# Minibinder design against a DUF1844 domain-containing protein

The target was a DUF1844 domain-containing protein from Elusimicrobiota.

Target sequence: MAEEQKLDFDVYFFNLLMMFASAAWQQLGKTASPVDGKISKDIKGAQTTINMLLMLRDKTKGNLNKKEEEMLISTISDLQINFADEAAKPENKIEEKKEEHKHSKDCGCH

Starting binder: PPSPEEARIARRVYRALKRKARWAQELIAGLERQLREAEEAGDEEQARHVRRLLRQARGFYAMFQRMMEQVRRRGGMSLAEAAAL

A model of the two together, with the target as the first chain:
């Protein structure tokens, strides 16, 4: 009965955090979607996901152990740095042609 | 080929993902211990619960490993360079 708990973070906290982190990395265009295998950017979605993590940080303040706090804070920091890099780029890399009439002669329309 | 800036960013992202994969490995090891304890105690309900958590943790590990490989290739890193991070 002298079993030592090696794990120093909550498994449900880990699962929640990893779900948001993976979604944010996909939205930043750093990894492919597991659904269609494509890389695409959703910078507004990434902002929303990061805001949810910031809310989680605020709502859990004082209730995370040191490992859990490190996981959350470093995850937010990594995502924020990469979000800033992506947001500084022109959003001209949007999935053009979503509904755009391809070459249309209104060439100068933008 | 990636620009110097793109390569630098790829290394930063790779390190971030590697940290998450390492955390997933720690979780897997802890859950394997809990599964063994539940099986030794004959606690089938607990064993079934832990097996589900273990599948999820292994899924995250595999996902982060795949993400690391994607970032490595897009960033132009060799396997040796990535192993050094």
């Amino acid at each position: 009965m002298a079993e030592e708990q090696k794990l120093d973070f909550d498994v449900y906290f880990f699962n929640l955090l990893m779900m948001f982190a993976s979604a944010a990395w996909q939205q930043l265009g750093k990894t492919a979607s597991p659904v269609d295998g494509k890389i695409s950017k959703d910078i507004k979605g990434a902002q929303t996901t990061i805001n949810m993590l910031l809310m989680l940080r605020d709502k859990t303040k004082g209730n995370l152990n040191k490992k859990e706090e490190e996981m959350l804070i470093s995850t937010i920091s990594d995502l924020q740095i990469n979000f800033a890099d992506e947001a500084a780029k022109p959003e001209n890399k949007i999935e053009e042609k979503k509904e755009e009439h391809k070459h249309s002669k209104d060439c100068g329309c933008h | 080929p990636p620009s110097p800036e793109e390569a630098r960013i790829a290394r930063r992202v790779y390190r971030a993902l590697k940290r998450k994969a390492r955390w997933a490995q720690e979780l897997i090891a802890g859950l394997e211990r809990q599964l063994r304890e539940a099986e030794e105690a004959g606690d089938e309900e607990q064993a079934r619960h832990v097996r589900r958590l273990l599948r999820q943790a292994r899924g995250f590990y595999a996902m982060f490993q795949r993400m690391m490989e994607q970032v490595r290739r897009r960033g132009g890193m060799s396997l040796a360079e990535a192993a050094a991070l």

All structures and binding outcomes described here were computed predictions, not measurements.

1. Ile9Tyr: predicted binding deteriorated sharply versus the starting design. Ile9, in the binder's first helix, had only grazed target Lys30, Asn82 and Asp85. The tyrosine hydrogen-bonded to Asn82 and rested against Asp85, while binder Arg19 gained a hydrogen bond to target Ser74 and binder Lys20 a salt bridge to target Asp78. These added contacts did not explain the decline.

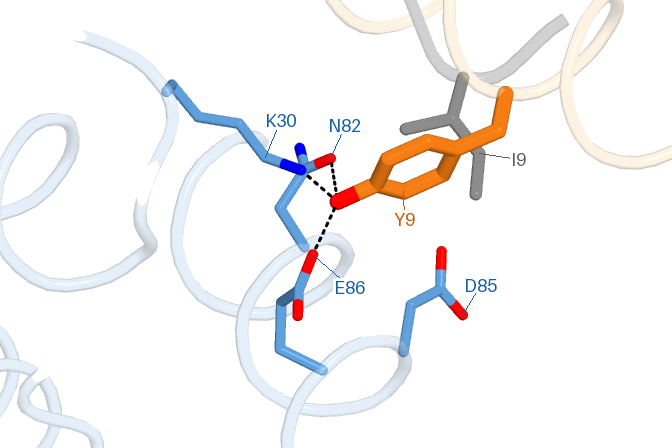
Ile9Tyr beside target Lys30, Asn82 and Asp85, with the old side chain gray, the new one orange and target residues blue. Dashes in these pictures mark polar contacts in a single prediction; only those that persist from model to model count as bonds in the text.

2. Owing to His49Ser and Phe60Tyr, both in the second helix, the modelled complex weakened greatly. Serine lost the histidine's hydrogen bond to target Tyr12. The new tyrosine bonded to the backbone of target Asn15 and stayed against Met18 and Met19, but left Phe14. Either mutation could have been responsible.

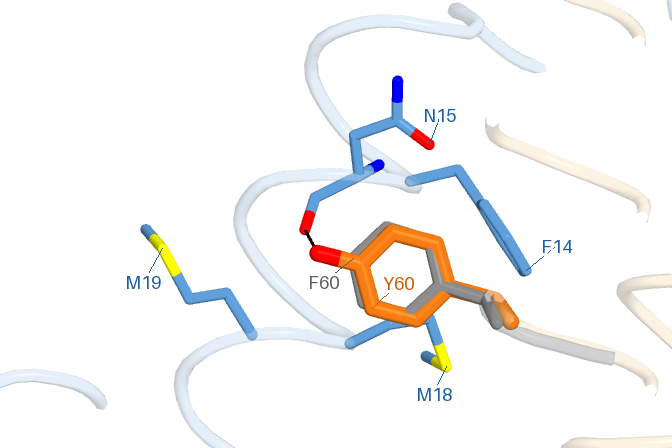
Phe60Tyr with target Phe14, Asn15, Met18 and Met19.

3. Once the binder acquired Leu17Arg and Glu26Gly in its first helix, the complex was predicted to be far less stable. Leu17 had lain against target Trp25, and Glu26 had paired with target Lys67, though near the like-charged Asp8. No reliable binding arrangement emerged. A charge at a hydrophobic contact or a helix-loosening glycine could each have done harm.

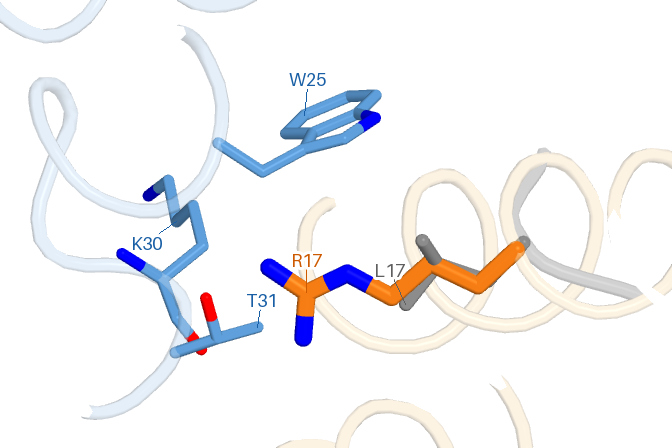
Leu17Arg, laid onto the earlier pose, near target Trp25, Lys30 and Thr31.

4. With the first-helix mutations Trp23Asp and Ala24Tyr, predicted affinity went steeply down. Trp23 had covered target Phe14, Met18 and Met71, whereas Ala24 had just brushed Phe14. The variant could not be placed with confidence. Aspartate probably suited that nonpolar patch poorly, and tyrosine may have lacked room.

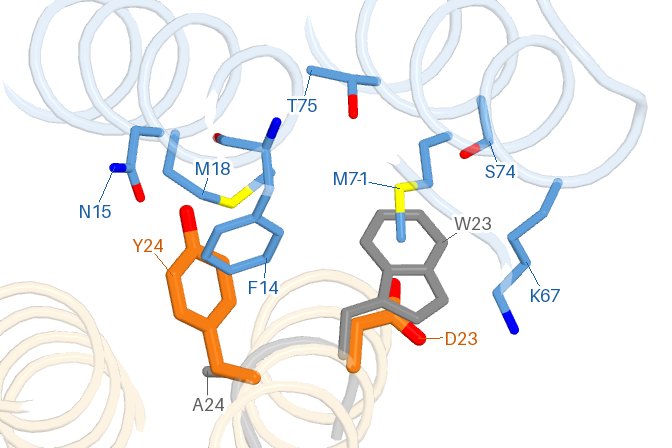
Trp23Asp and Ala24Tyr, superimposed on the earlier pose, with target Phe14, Met18 and Met71.

5. Taken together, Leu27Phe and Phe60Leu were predicted to make binding much looser than in the best design so far. In the first helix, Phe27 kept target Phe9, Val11 and Phe14 but lost Leu7. Binder Leu60 lost target Met19, and the hydrogen bond from binder His49 to target Tyr12 disappeared. The effects of the two mutations could not be separated here.

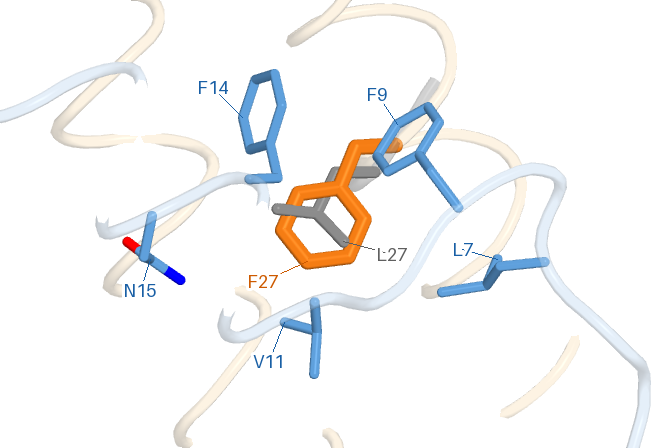
Leu27Phe among target Leu7, Phe9, Val11 and Phe14.

6. Val13Met: computed binding deteriorated markedly versus the best design so far. This first-helix valine had nestled against target Trp25 and Lys30, whereas methionine only skimmed them and Asn82. The longer, flexible chain apparently fitted less well, and gains elsewhere, including a salt bridge from binder Lys20 to target Asp78, did not compensate.

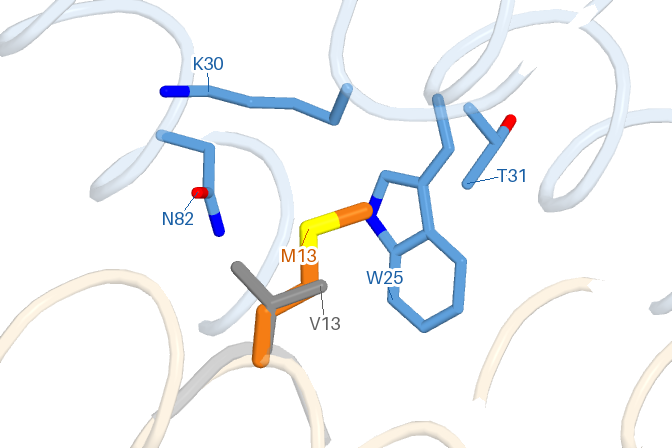
Val13Met near target Trp25, Lys30 and Asn82.

7. Owing to Trp23Thr, the predicted complex weakened severely, and the binder had no dependable position on the target. This variant isolated the loss of the tryptophan. Threonine was presumably too small to replace a broad indole ring spanning target Phe14, Met18 and Met71.

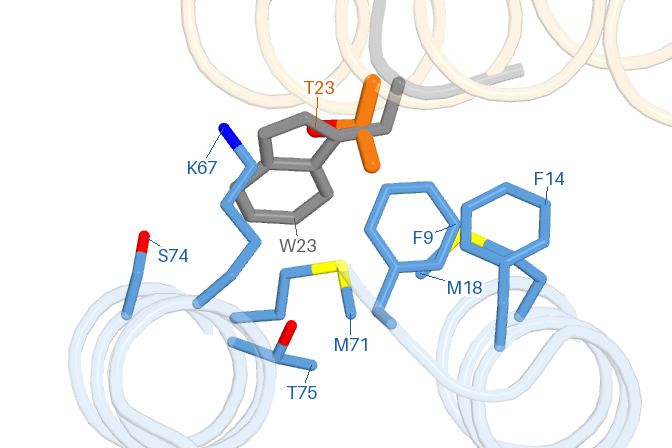
Trp23Thr with target Phe14, Met18 and Met71.

8. When the binder acquired Val13Gln, the modelled complex became much less stable. Glutamine hydrogen-bonded to target Asn82 but gave up the valine's packing against Trp25 and Lys30. Binder Lys20 also exchanged its hydrogen bond to target Thr75 for a salt bridge to Asp78. As with methionine, losing the compact contact at target Trp25 seemed costly.

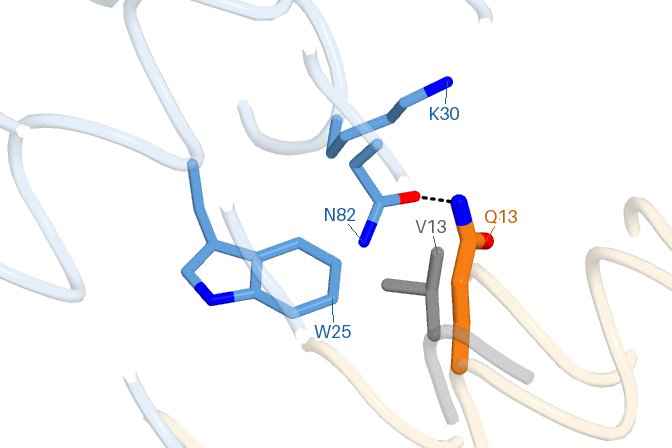
Val13Gln beside target Trp25, Lys30 and Asn82.

9. With Glu40Arg and Gln56Ser, predicted affinity went up. Position 40, in the first helix, had no lasting target contact before or after. In the second helix, Ser56 scarcely reached target Asn15, to which glutamine had hydrogen-bonded, while binder Ala24 settled against target Phe14. A shorter side chain may have allowed closer seating, but neither mutation was tested alone. Both were carried forward.

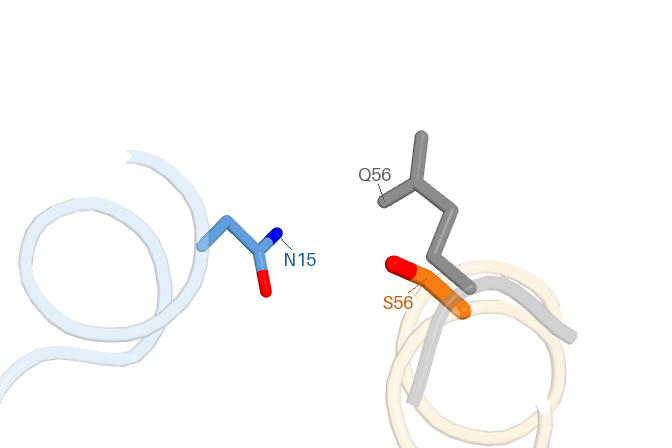
Gln56Ser next to target Asn15.

10. Taken alone, Leu27Phe was predicted to give far weaker binding than the best design so far. The ring reached the same target residues as leucine: Leu7, Phe9, Val11 and Phe14. However, binder Trp23 and Ala24 lost their packing against target Phe14, as did binder Lys20 against target Ala21. The extra bulk probably unseated neighbouring residues, outweighing new polar contacts elsewhere.

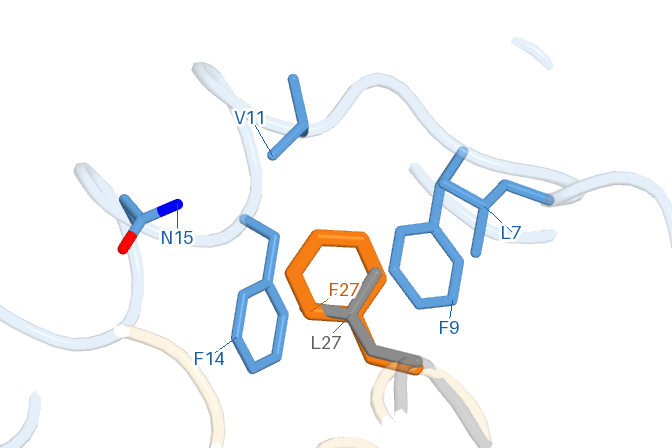
Leu27Phe with target Leu7, Phe9, Val11 and Phe14.

11. Phe64Ile: predicted binding deteriorated greatly versus the best design so far. This second-helix phenylalanine had pressed against target Met18, which isoleucine hardly reached. Aromatic rings pair well with methionine's sulfur, and the shorter, branched chain likely could not supply that interaction.

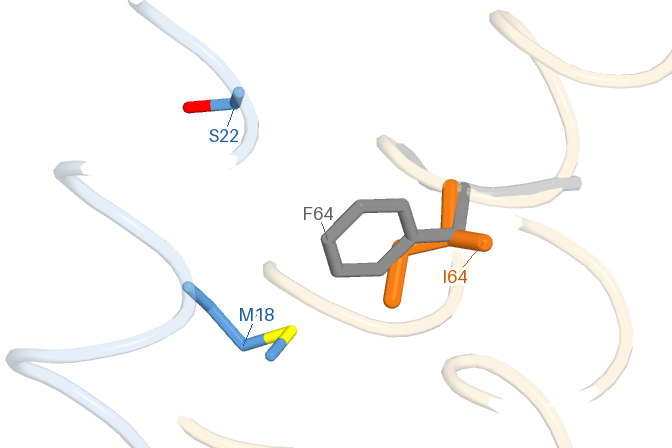
Phe64Ile near target Met18 and Ser22.

12. Owing to Phe64Met, the computed complex weakened substantially. No trustworthy arrangement was found, so the methionine's contacts were unknown. Alongside the isoleucine result, this suggested that hydrophobicity alone was insufficient opposite target Met18 and that the ring's shape mattered.

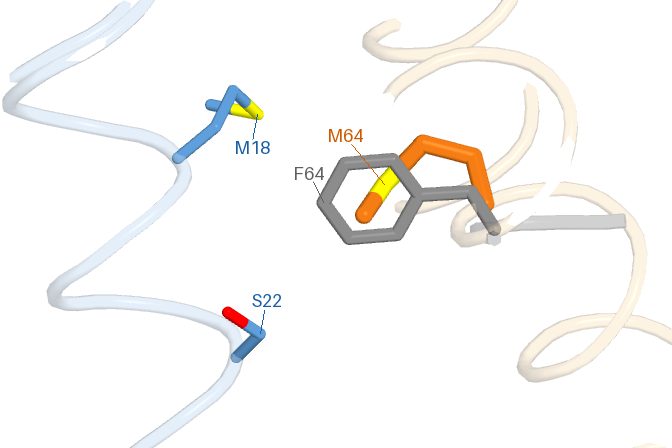
Phe64Met near target Met18 and Ser22.

13. Once the binder acquired Arg12His, the complex was predicted to be about as stable as before. In the first helix, histidine kept the hydrogen bond to target Asn82 but lost the arginine's contact with Ile81 and salt bridge to Asp85. Those two contacts therefore seemed dispensable here. The mutation was not carried forward.

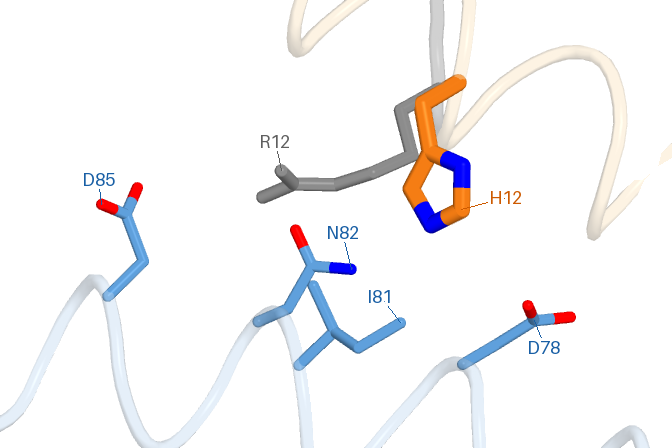
Arg12His with target Ile81, Asn82 and Asp85.

14. With Phe60Asn, computed affinity went up. Asparagine still lay against target Phe14 and Met18, left Met19, and formed a hydrogen bond to Asn15. Binder Ser56 now bonded to target Asn15 as well. Two small polar partners plausibly satisfied that amide better than a neighbouring ring had. The mutation was carried forward.

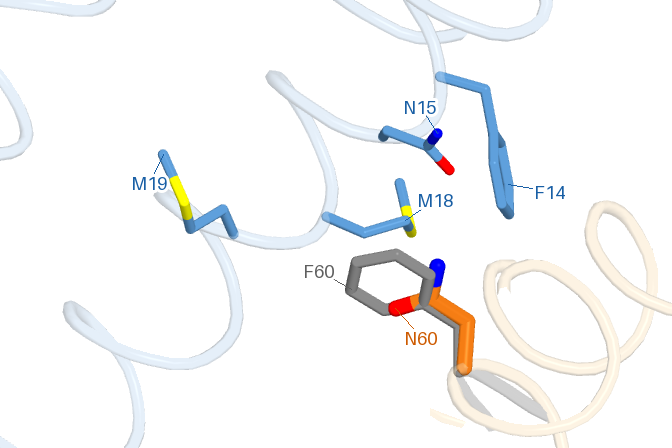
Phe60Asn among target Phe14, Asn15, Met18 and Met19.

15. Taken together, Leu17Phe and Ala24Met were predicted to make binding much less tight than in the best design so far. Phe17 added target Thr31 to its Trp25 contact, and Met24 leaned on target Phe14 and Met18. Yet binder Ala16 left target Trp25, and binder Lys20 lost both its contact with target Ala21 and its hydrogen bond to Thr75. One or both larger residues may have pushed the first helix out of place.

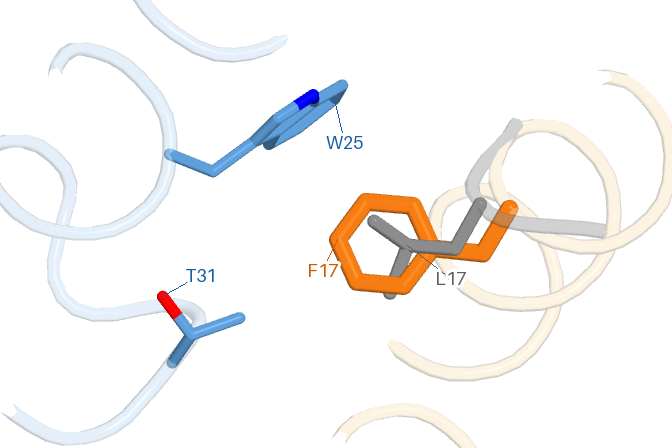
Leu17Phe beside target Trp25 and Thr31.

16. Arg12Trp and Ala24Leu: modelled binding deteriorated sharply versus the best design so far. Arg12 had engaged target Ile81, Asn82 and Asp85, and Ala24 had lightly touched target Phe14. The variant's placement was too uncertain to assign contacts. Crowding at either position was a possible cause.

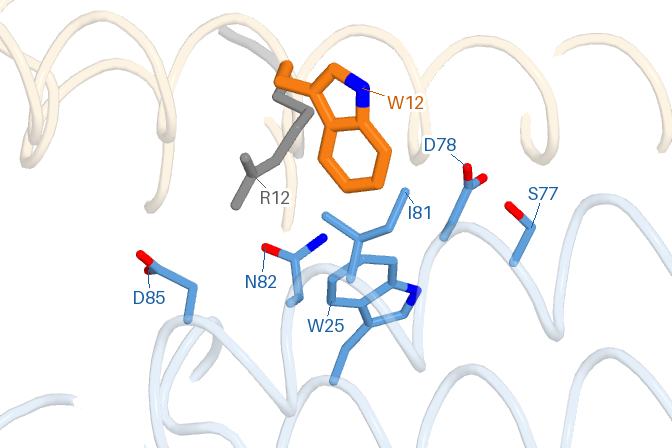
Arg12Trp with target Asp78, Ile81, Asn82 and Asp85.

The best design overall was variant 14, which carried Glu40Arg, Gln56Ser and Phe60Asn. It was predicted to bind far better than the starting design, with a confidently modelled interface.

Final binder: PPSPEEARIARRVYRALKRKARWAQELIAGLERQLREAERAGDEEQARHVRRLLRSARGNYAMFQRMMEQVRRRGGMSLAEAAAL

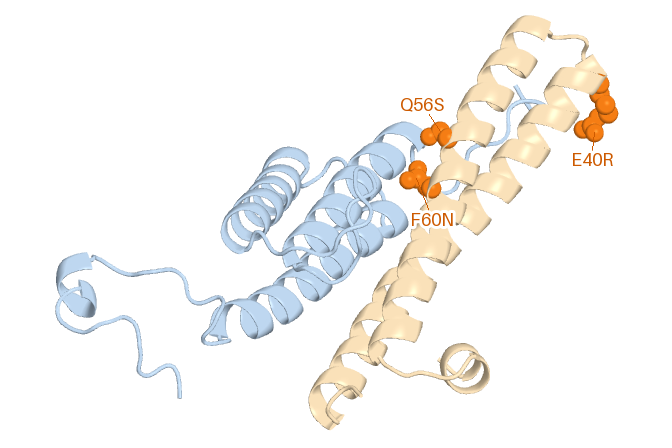
The final complex, with the target pale blue, the binder pale orange, and Glu40Arg, Gln56Ser and Phe60Asn as orange spheres.

The predictions favored two binder helices fitted closely over target Val11, Phe14, Met18 and Trp25. Aromatic residues at binder Trp23 and Phe64, both against target Met18, appeared central, along with compact aliphatic residues at binder Val13 and Leu27. Every single replacement tried at these four positions was very costly. Opposite target Asn15, the predictions favored small hydrogen-bonding side chains: binder Asn60 and, less certainly, Ser56. Binder position 12 accepted arginine or histidine, both of which bonded to target Asn82.

The predictions argued against enlarging binder Ala24 or replacing Leu17, although those positions were only changed in pairs of mutations. They also argued against trading close packing for extra polar contacts, since a salt bridge from binder Lys20 to target Asp78 appeared repeatedly in much poorer variants.